Scientist: The target is a beta-lactamase-inhibitor-like PepSY-like domain-containing protein from Flavobacterium, with this sequence: MKFFIYLLFLLSLPAFAQTETISWDDATISNKLTLTIAKREFDKIYKKADSIIKPDYSKVCGADADSSFEYVYYKGLMFEMDNGIMNFREINLSAAPKAPLFFVHKGITFNGNTKLADVQKLFPNAGAALQDCEDKVYKIIKLDPAESGDDSEWFFYFKNGKLAIIECKFSC

The starting design is an 84-residue minibinder: DDYDDRYRDDEELRRERGGDDYYRYDPKARKRRAKSYLRKLLASDGGDPDEVYFVASVFRRDGDDEEDGELLRAVDDYFRRRRR

Predicted structure:
């Protein structure tokens, strides 16, 4: 009897002990947008982006003279769009204070009221490696992508102990 | 004015983080994410067939046919099932 009780407790523990990653396919914006989404589907949900910008491609690592991708902005959310398909880049969680967007990952909501301490409890190893930005305004928790062969990094930026920005970032 | 829910200029937001970093997703990551999106659309029996067609057409332009054959056959099967 005690052996089965201990086995049941062991089976209930693995869900939170070893996973300090962000899964692209298990994340949404405000339970309405997947992180990859067609621009035309976004338009059905939110009607119109705030802006669509072509960057100076000479300043973008991984771009060349023939690049045509664009950045799509909406209420602090930014996507990189190529051929009408958008991929999440970042969200400023305080950009629309009356109707803020939020990031959801595996049922956990991350918004502008999420505290640094709560994220450190959720991700203890990543949280222990907390870093300062160069200008000392933000502190950063870095998380790995869940996907095999993905070389991006997830940056959670904190200002005054509260989550401010989530970014999926490539290095060159 | 003060209650406008539009965000600040994106350049100002990047300056608050200490600079401008412009990095494009590489082609492999974009393709993997597009495949995953297409698979989600195909798994929905009530999915929008116009969206499936659109995403599949983008995927075909950028795809390696050998690795993608199973997924493209699933698209064909999706449209075949809907004709019944």
């Amino acid at each position: 009897m005690k052996f089965f009780i201990y086995l049941l407790f062991l089976l209930s523990l693995p869900a939170f002990a070893q996973t300090e990653t962000i899964s692209w396919d298990d994340a949404t914006i405000s339970n309405k947008l997947t992180l990859t989404i067609a621009k035309r589907e976004f338009d059905k949900i939110y009607k119109k982006a705030d802006s669509i910008i072509k960057p100076d491609y000479s300043k973008v690592c991984g771009a060349d003279a023939d690049s045509s991708f664009e950045y799509v902005y909406y209420k602090g959310l930014m996507f990189e769009m190529d051929n009408g398909i958008m991929n999440f880049r970042e969200i400023n969680l305080s950009a629309a204070p009356k109707a803020p967007l939020f990031f959801v990952h595996k049922g956990i909501t991350f918004n502008g009221n999420t505290k640094l301490a709560d994220v450190q409890k959720l991700f203890p190893n990543a949280g222990a490696a907390l870093q300062d930005c160069e200008d000392k305004v933000y502190k950063i928790i870095k998380l790995d992508p869940a996907e095999s062969g993905d070389d991006s990094e997830w940056f959670f930026y904190f200002k005054n102990g509260k989550l401010a920005i989530i970014e999926c970032k490539f290095s060159c | 004015d003060d209650y406008d829910d539009r965000y600040r200029d994106d350049e100002e937001l990047r300056r608050e983080r200490g600079g401008d970093d412009y990095y494009r997703y590489d082609p492999k990551a974009r393709k993997r994410r597009a495949k995953s999106y297409l698979r989600k659309l195909l798994a929905s029996d009530g999915g929008d067939p116009d969206e499936v067609y659109f995403v599949a057409s983008v995927f075909r332009r950028d795809g390696d046919d050998e690795e993608d054959g199973e997924l493209l056959r699933a698209v064909d099967d999706y449209f075949r099932r809907r004709r019944r």

What does the site look like?

Colleague: It spans the target's strands, neighboring loops and some helical residues. The target offers nonpolar surface at Trp24, Ala38, Ile85 and Phe170, acidic side chains such as Asp25, Asp82, Glu90 and Asp150, and basic ones such as Arg40. The binder meets it with three helices and the long loop after its first helix. All the structures and outcomes here are model predictions, untested by experiment.

Scientist: The binder's Asp5, in helix 1, has no lasting contact with the target. Is Asp5 to Gly harmful or helpful?

Colleague: Neither, according to the prediction, so the starting design stays the parent. Gly5 makes no consistent contact either, and the binder's Tyr7 loses its packing against target Ala95. The aspartate probably contributes little.

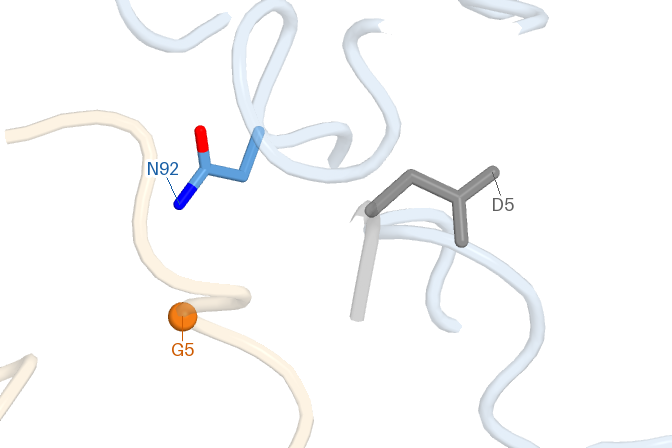
Asp5 to Gly near target Asn92, with the old binder laid onto the new pose, the old side chain gray, the new one orange and the target blue. Dashes in these pictures mark polar contacts in a single prediction; some don't hold up in repeat predictions, and the text doesn't count them.

Scientist: In helix 2, the binder's Arg33 rests against target Trp24 and forms a salt bridge with Asp150. What does Arg33 to Phe do to affinity?

Colleague: It lowers predicted affinity sharply, and the variant is dropped. The ring packs against target Trp24, Asn87 and Phe170, but the salt bridge is gone. Extra packing seems a poor substitute for pairing with that acid.

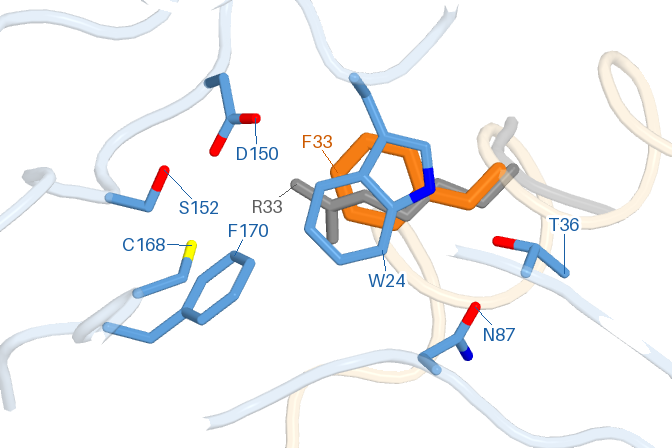
Arg33 to Phe among target Trp24, Asn87, Asp150 and Phe170.

Scientist: On the same helix, Arg32 also pairs with target Asp150, while Tyr37 lies along the target strand at Thr36, Ile37 and Ala38. What is expected of Arg32 to Met with Tyr37 to Trp, relative to the parent?

Colleague: Binding is likely much impaired, so neither is kept. The binder cannot be placed reliably, which leaves no new contacts to interpret. The lost charge, the bulkier ring or both could be responsible.

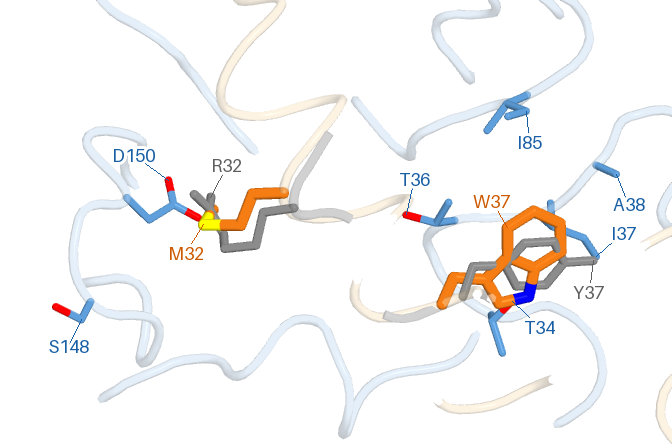
Tyr37 to Trp and Arg32 to Met, with target Thr36, Ile37, Ala38 and Asp150.

Scientist: The binder's loop residue Tyr25 touches target Trp24, Asn87, Arg89, Cys168 and Phe170, and hydrogen-bonds to Glu80 and the Phe88 backbone. Its Asp50, in helix 3, only grazes target Arg40. Does Tyr25 to Leu with Asp50 to Phe hurt or help?

Colleague: Neither, in the model, and the parent stands. Leu25 keeps the backbone hydrogen bond to Glu80 and much of the packing, which may explain the tolerance. Phe50 scarcely reaches the target. In helix 3, Val55 gains contact with target Ile85, while Phe54 leaves target Ala38 and Arg40.

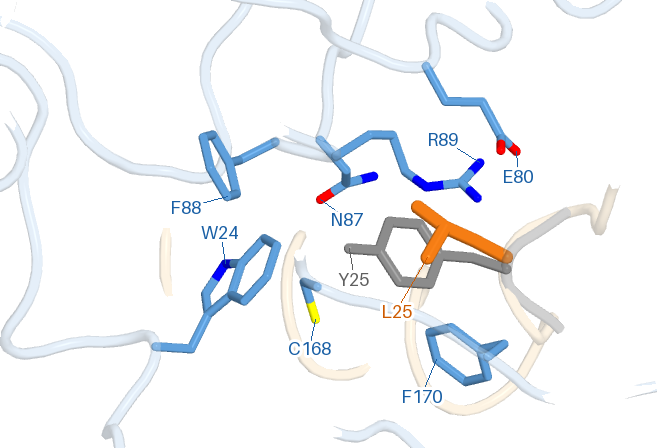
Tyr25 to Leu beside target Glu80, Asn87, Arg89 and Phe170.

Scientist: Glu16, in the binder's first helix, brushes target Asp135 and Tyr138. If Glu16 to Ile goes in with that same Tyr25 to Leu, is the complex more or less stable?

Colleague: Far less stable, by prediction, and the pair is discarded. No dependable arrangement emerges, so contacts cannot explain it. Leu25 is tolerated in the previous variant, which casts suspicion on Ile16 or the combination without settling the matter.

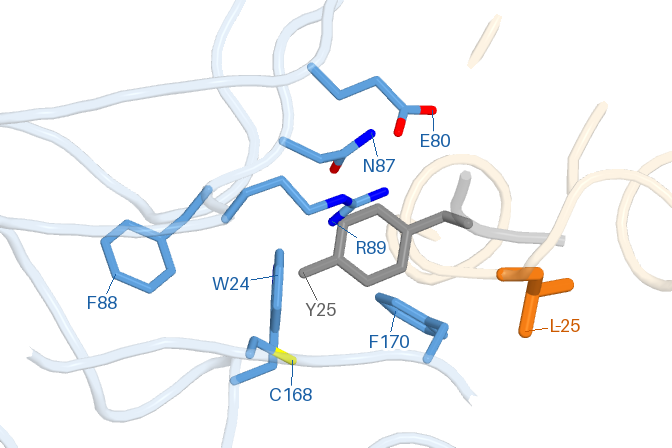
Tyr25 to Leu in this variant, with target Trp24, Glu80, Arg89 and Phe170.

Scientist: The binder's Phe54 sits against target Ala38, Arg40, Gly84 and Ile85. Is Phe54 to Arg, together with Glu16 to His, harmful or helpful?

Colleague: Harmful, the model suggests, so the parent is unchanged. His16 hydrogen-bonds to target Asp135 and packs against Val137 and Tyr138. Arg54, however, loses the ring's packing and puts a positive charge near target Arg40, and the binder shifts. Repulsion and lost packing are plausible causes, though the mutations are not separated.

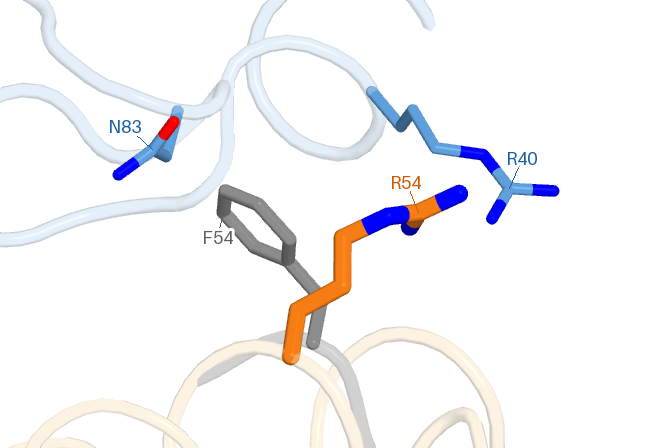
Phe54 to Arg near target Arg40 and Asn83, with the old binder laid onto the new pose.

Scientist: What does Glu16 to Asp alone do to affinity, given that light contact with target Asp135 and Tyr138?

Colleague: Nothing meaningful; predicted affinity holds steady, and Glu16 stays. Asp16 skims those residues and target Val137. Shortening a peripheral side chain while keeping its charge appears to matter little.

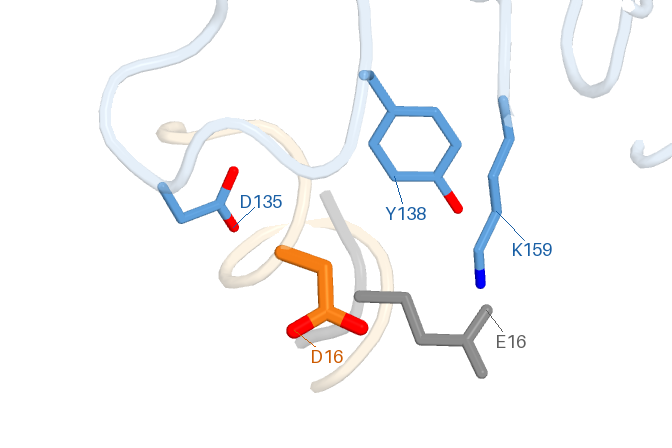
Glu16 to Asp near target Asp135, Tyr138 and Lys159.

Scientist: Tyr7, in the binder's helix 1, contacts target Asp50, Tyr74, Lys75, Gly76 and Ala95. How is Tyr7 to Lys expected to compare with the parent?

Colleague: Binding is likely comparable, and the mutation is not adopted. Lys7 finds no stable partner, while the binder's Glu16 gains a salt bridge to target Lys159. Either the ring's packing is dispensable or that bridge offsets its loss.

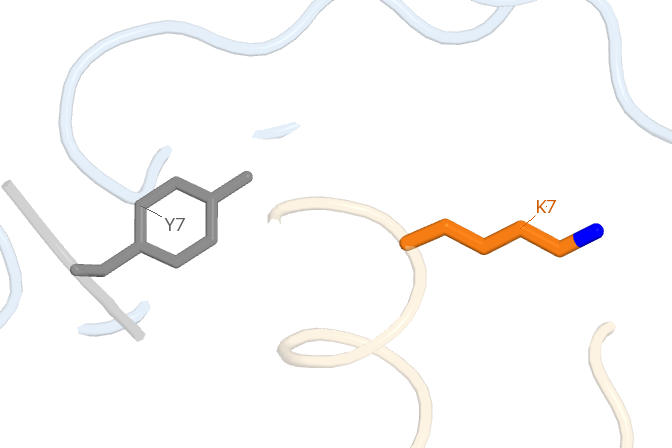
Tyr7 to Lys, with the old binder laid onto the new pose and no target residue close enough to draw.

Scientist: The binder's Glu51, in helix 3, pairs with target Arg40 but lies near the like-charged Glu41. Does Glu51 to Asp hurt or help when combined with Arg33 to Tyr, at the contact with target Trp24 and Asp150?

Colleague: It hurts predicted binding, and both are left behind. Tyr33 packs as the phenylalanine does and offers Asp150 a hydrogen bond in place of the salt bridge. Asp51 touches target Ala38 and remains near Glu41, while the binder's Asp50 takes over the bridge to target Arg40. Both aromatic replacements fit a need for charge at position 33, although Asp51 may share the blame.

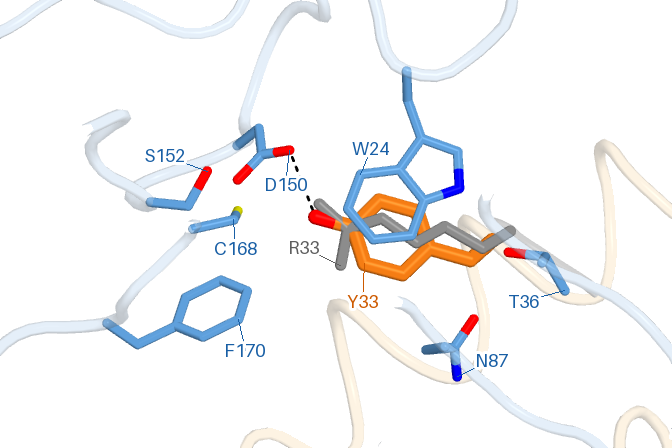
Arg33 to Tyr among target Trp24, Asn87, Asp150 and Phe170.

Scientist: Take the binder's rings again, Tyr25 against target Trp24 and Phe170, and Phe54 against target Ala38 and Ile85. With Tyr25 to Lys and Phe54 to Leu, is the complex more or less stable?

Colleague: Less stable, as modelled, so the parent remains. The binder shifts, and Lys25 gives up the tyrosine's contacts for a salt bridge with target Asp64. Leu54 retains only target Gly84 and Ile85. Reduced packing at either position could account for the loss.

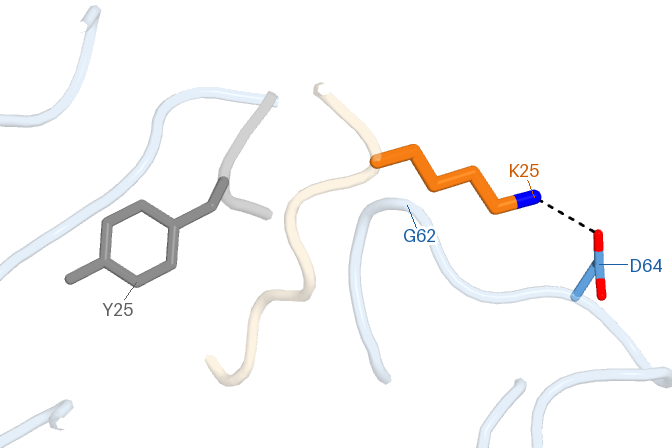
Tyr25 to Lys near target Gly62 and Asp64, with the old binder laid onto the new pose.

Scientist: Ala34, in the binder's helix 2, just reaches target Thr36. Is Ala34 to Thr harmful or helpful?

Colleague: Helpful, apparently: predicted binding improves, and this variant becomes the parent. Thr34 makes only glancing contact with target Thr36 and Ile85. It may fill a little space, but the contacts do not really explain the gain.

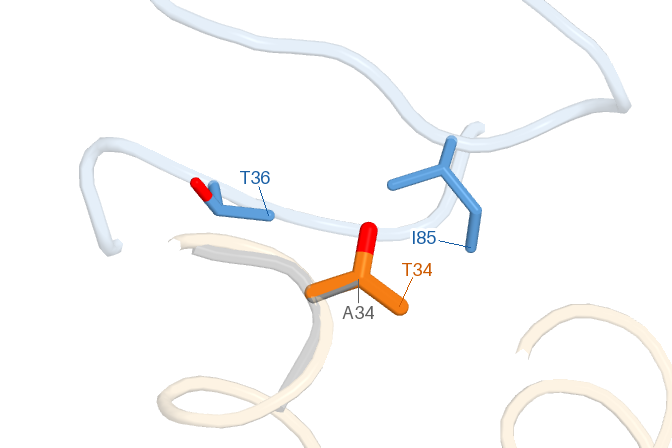
Ala34 to Thr beside target Thr36 and Ile85.

Scientist: In this parent, the binder's loop residue Arg24 packs against target Cys61, Phe170 and Cys172, pairs with Asp151 and hydrogen-bonds to the Ser171 backbone. What does Arg24 to Ala do to affinity?

Colleague: Computed affinity hardly moves, and Arg24 is retained. Ala24 still touches Phe170, and its backbone hydrogen-bonds to target Arg89. The loop may be adaptable enough to trade side-chain contacts for backbone ones.

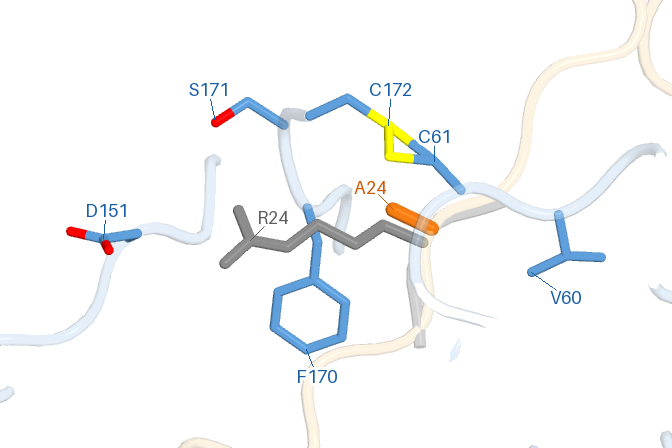
Arg24 to Ala with target Cys61, Asp151, Phe170 and Cys172.

Scientist: In helix 1, the binder's Arg6 has no regular partner, and Tyr7 now touches just target Asp50. What is the expected outcome of Arg6 to His with Tyr7 to Asn?

Colleague: Likely comparable to the parent, which stays. Neither new residue holds a target contact. Together with the lysine variant, this suggests that position 7 does not need its ring.

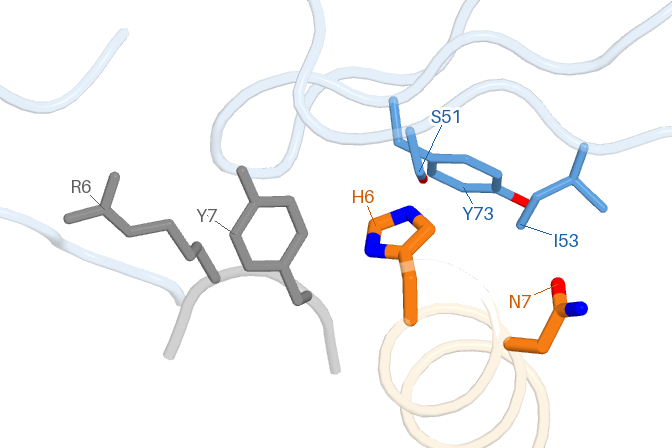
Tyr7 to Asn and Arg6 to His near target Ser51, Ile53 and Tyr73, with the old binder laid onto the new pose.

Scientist: At that same unengaged position, does Arg6 to Leu alone hurt or help?

Colleague: Neither, by prediction, and it is not carried forward. Leu6 merely brushes target Asp50, probably burying too little surface to benefit from being hydrophobic.

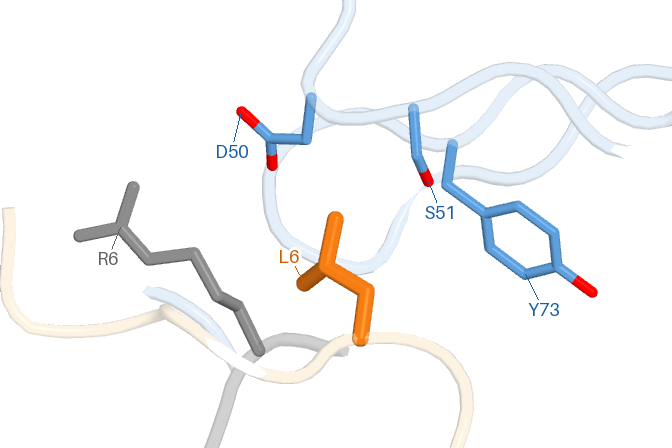
Arg6 to Leu near target Asp50, Ser51 and Tyr73, with the old binder laid onto the new pose.

Scientist: The binder's Lys40, in helix 2, lightly touches target Asp25 and Thr34, and its Glu51 still pairs with target Arg40 beside Glu41. With Lys40 to Arg and Glu51 to Asn, is the complex more or less stable?

Colleague: More stable in the prediction, so both join Thr34 in the parent. The binder's new Arg40 forms a salt bridge with target Asp25 and packs against target Thr34. Neutral Asn51 rests against target Arg40 and Glu41, giving up a salt bridge but also a repulsion. Elsewhere, the binder's Val55 gains target Ile85, and its Glu16 loses target Tyr138. Better charge matching is a reasonable explanation, but neither mutation can be credited alone.

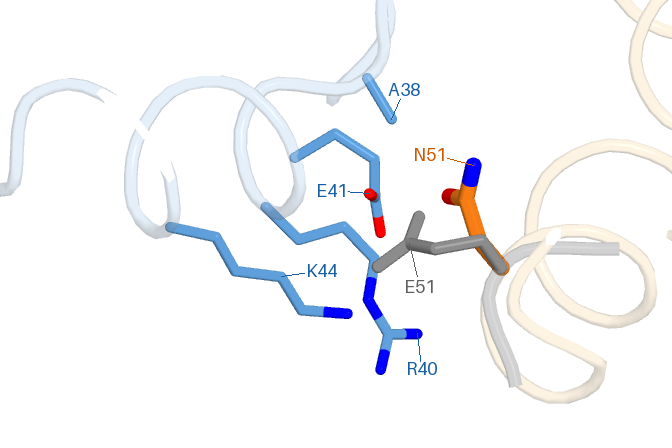
Glu51 to Asn with target Ala38, Arg40, Glu41 and Lys44.

Scientist: The binder's loop residue Asp26 sits near another acid, target Asp151, and its Phe54 still covers target Ala38, Arg40, Gly84 and Ile85. Is Asp26 to Asn with Phe54 to His harmful or helpful?

Colleague: Neither, as computed, so the parent holds. Asn26 hydrogen-bonds to Asp151 and touches target Phe170. His54 hydrogen-bonds to the backbone of target Asn83 but packs only against Gly84. Relieved repulsion might offset reduced packing, or both changes might be minor.

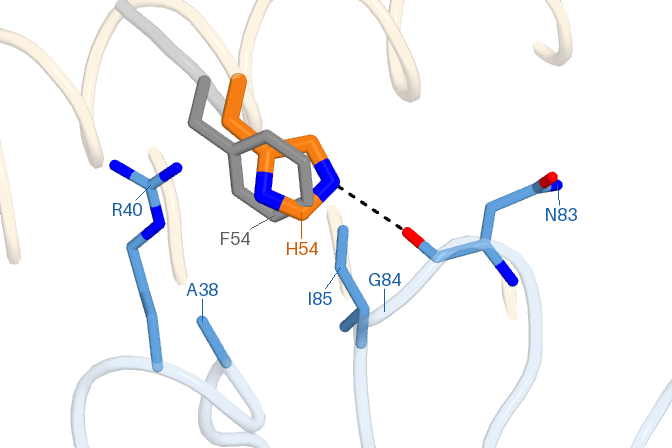
Phe54 to His among target Ala38, Arg40, Asn83, Gly84 and Ile85.

Scientist: Asp21, in the binder's loop, has no persistent target contact. What does Asp21 to Gln do to affinity?

Colleague: Predicted affinity stays level, and Asp21 remains. Gln21 grazes target Lys59 and Cys61. The binder's Tyr22, Tyr23 and Arg24 gain backbone hydrogen bonds, while Arg24 loses packing and its bridge to target Asp151. Again the loop seems to exchange contacts at little cost.

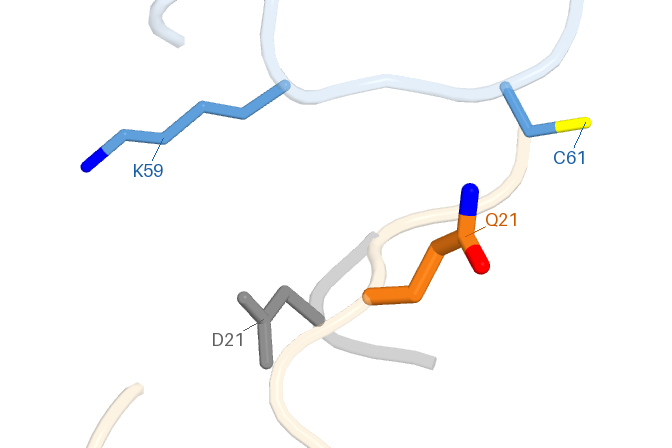
Asp21 to Gln near target Lys59 and Cys61.

Scientist: Which design comes out best overall?

Colleague: The one carrying Ala34 to Thr, Lys40 to Arg and Glu51 to Asn. It is predicted to bind far better than the start, with a confidently modelled interface. Its sequence is: DDYDDRYRDDEELRRERGGDDYYRYDPKARKRRTKSYLRRLLASDGGDPDNVYFVASVFRRDGDDEEDGELLRAVDDYFRRRRR

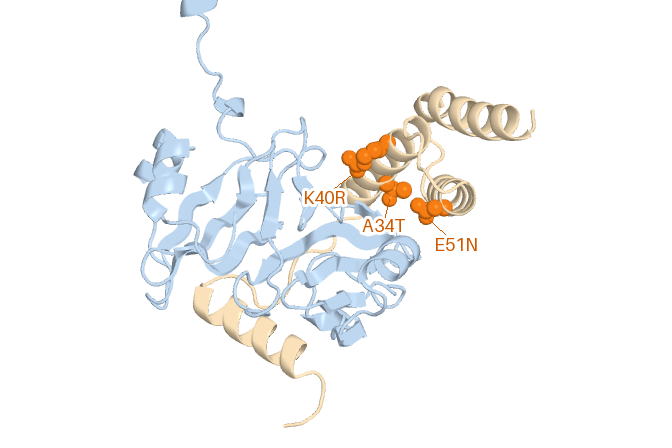
The whole final complex, with the target pale blue, the binder pale orange and side chains that differ from the start as orange spheres.

Scientist: What does this target want from a binder?

Colleague: The predictions favor positive side chains facing its acids. The clearest case is the binder's Arg33 at target Asp150, where aromatic replacements fare worse. The binder's Arg32 and Arg40 fit that pattern, though they change only in paired mutations, as do the never-varied Arg17 and Arg30 in their contacts with target Glu90 and Glu80.

They also favor packing from the binder's Tyr37 along target Thr36 to Ala38, Phe54 beside target Ile85, and Tyr25 in the loop, although Leu25 and His54 are each tolerated in one pairing. Threonine is preferred to alanine at binder position 34, and neutral Asn51, alongside the binder's Arg40, appears to suit the mixed charges it faces. Binder positions 5 to 7, 21 and 24 tolerate the changes tried. The things to avoid are removing the charges that face target Asp150 and, judging from paired mutations, putting positive side chains at binder positions 25 or 54.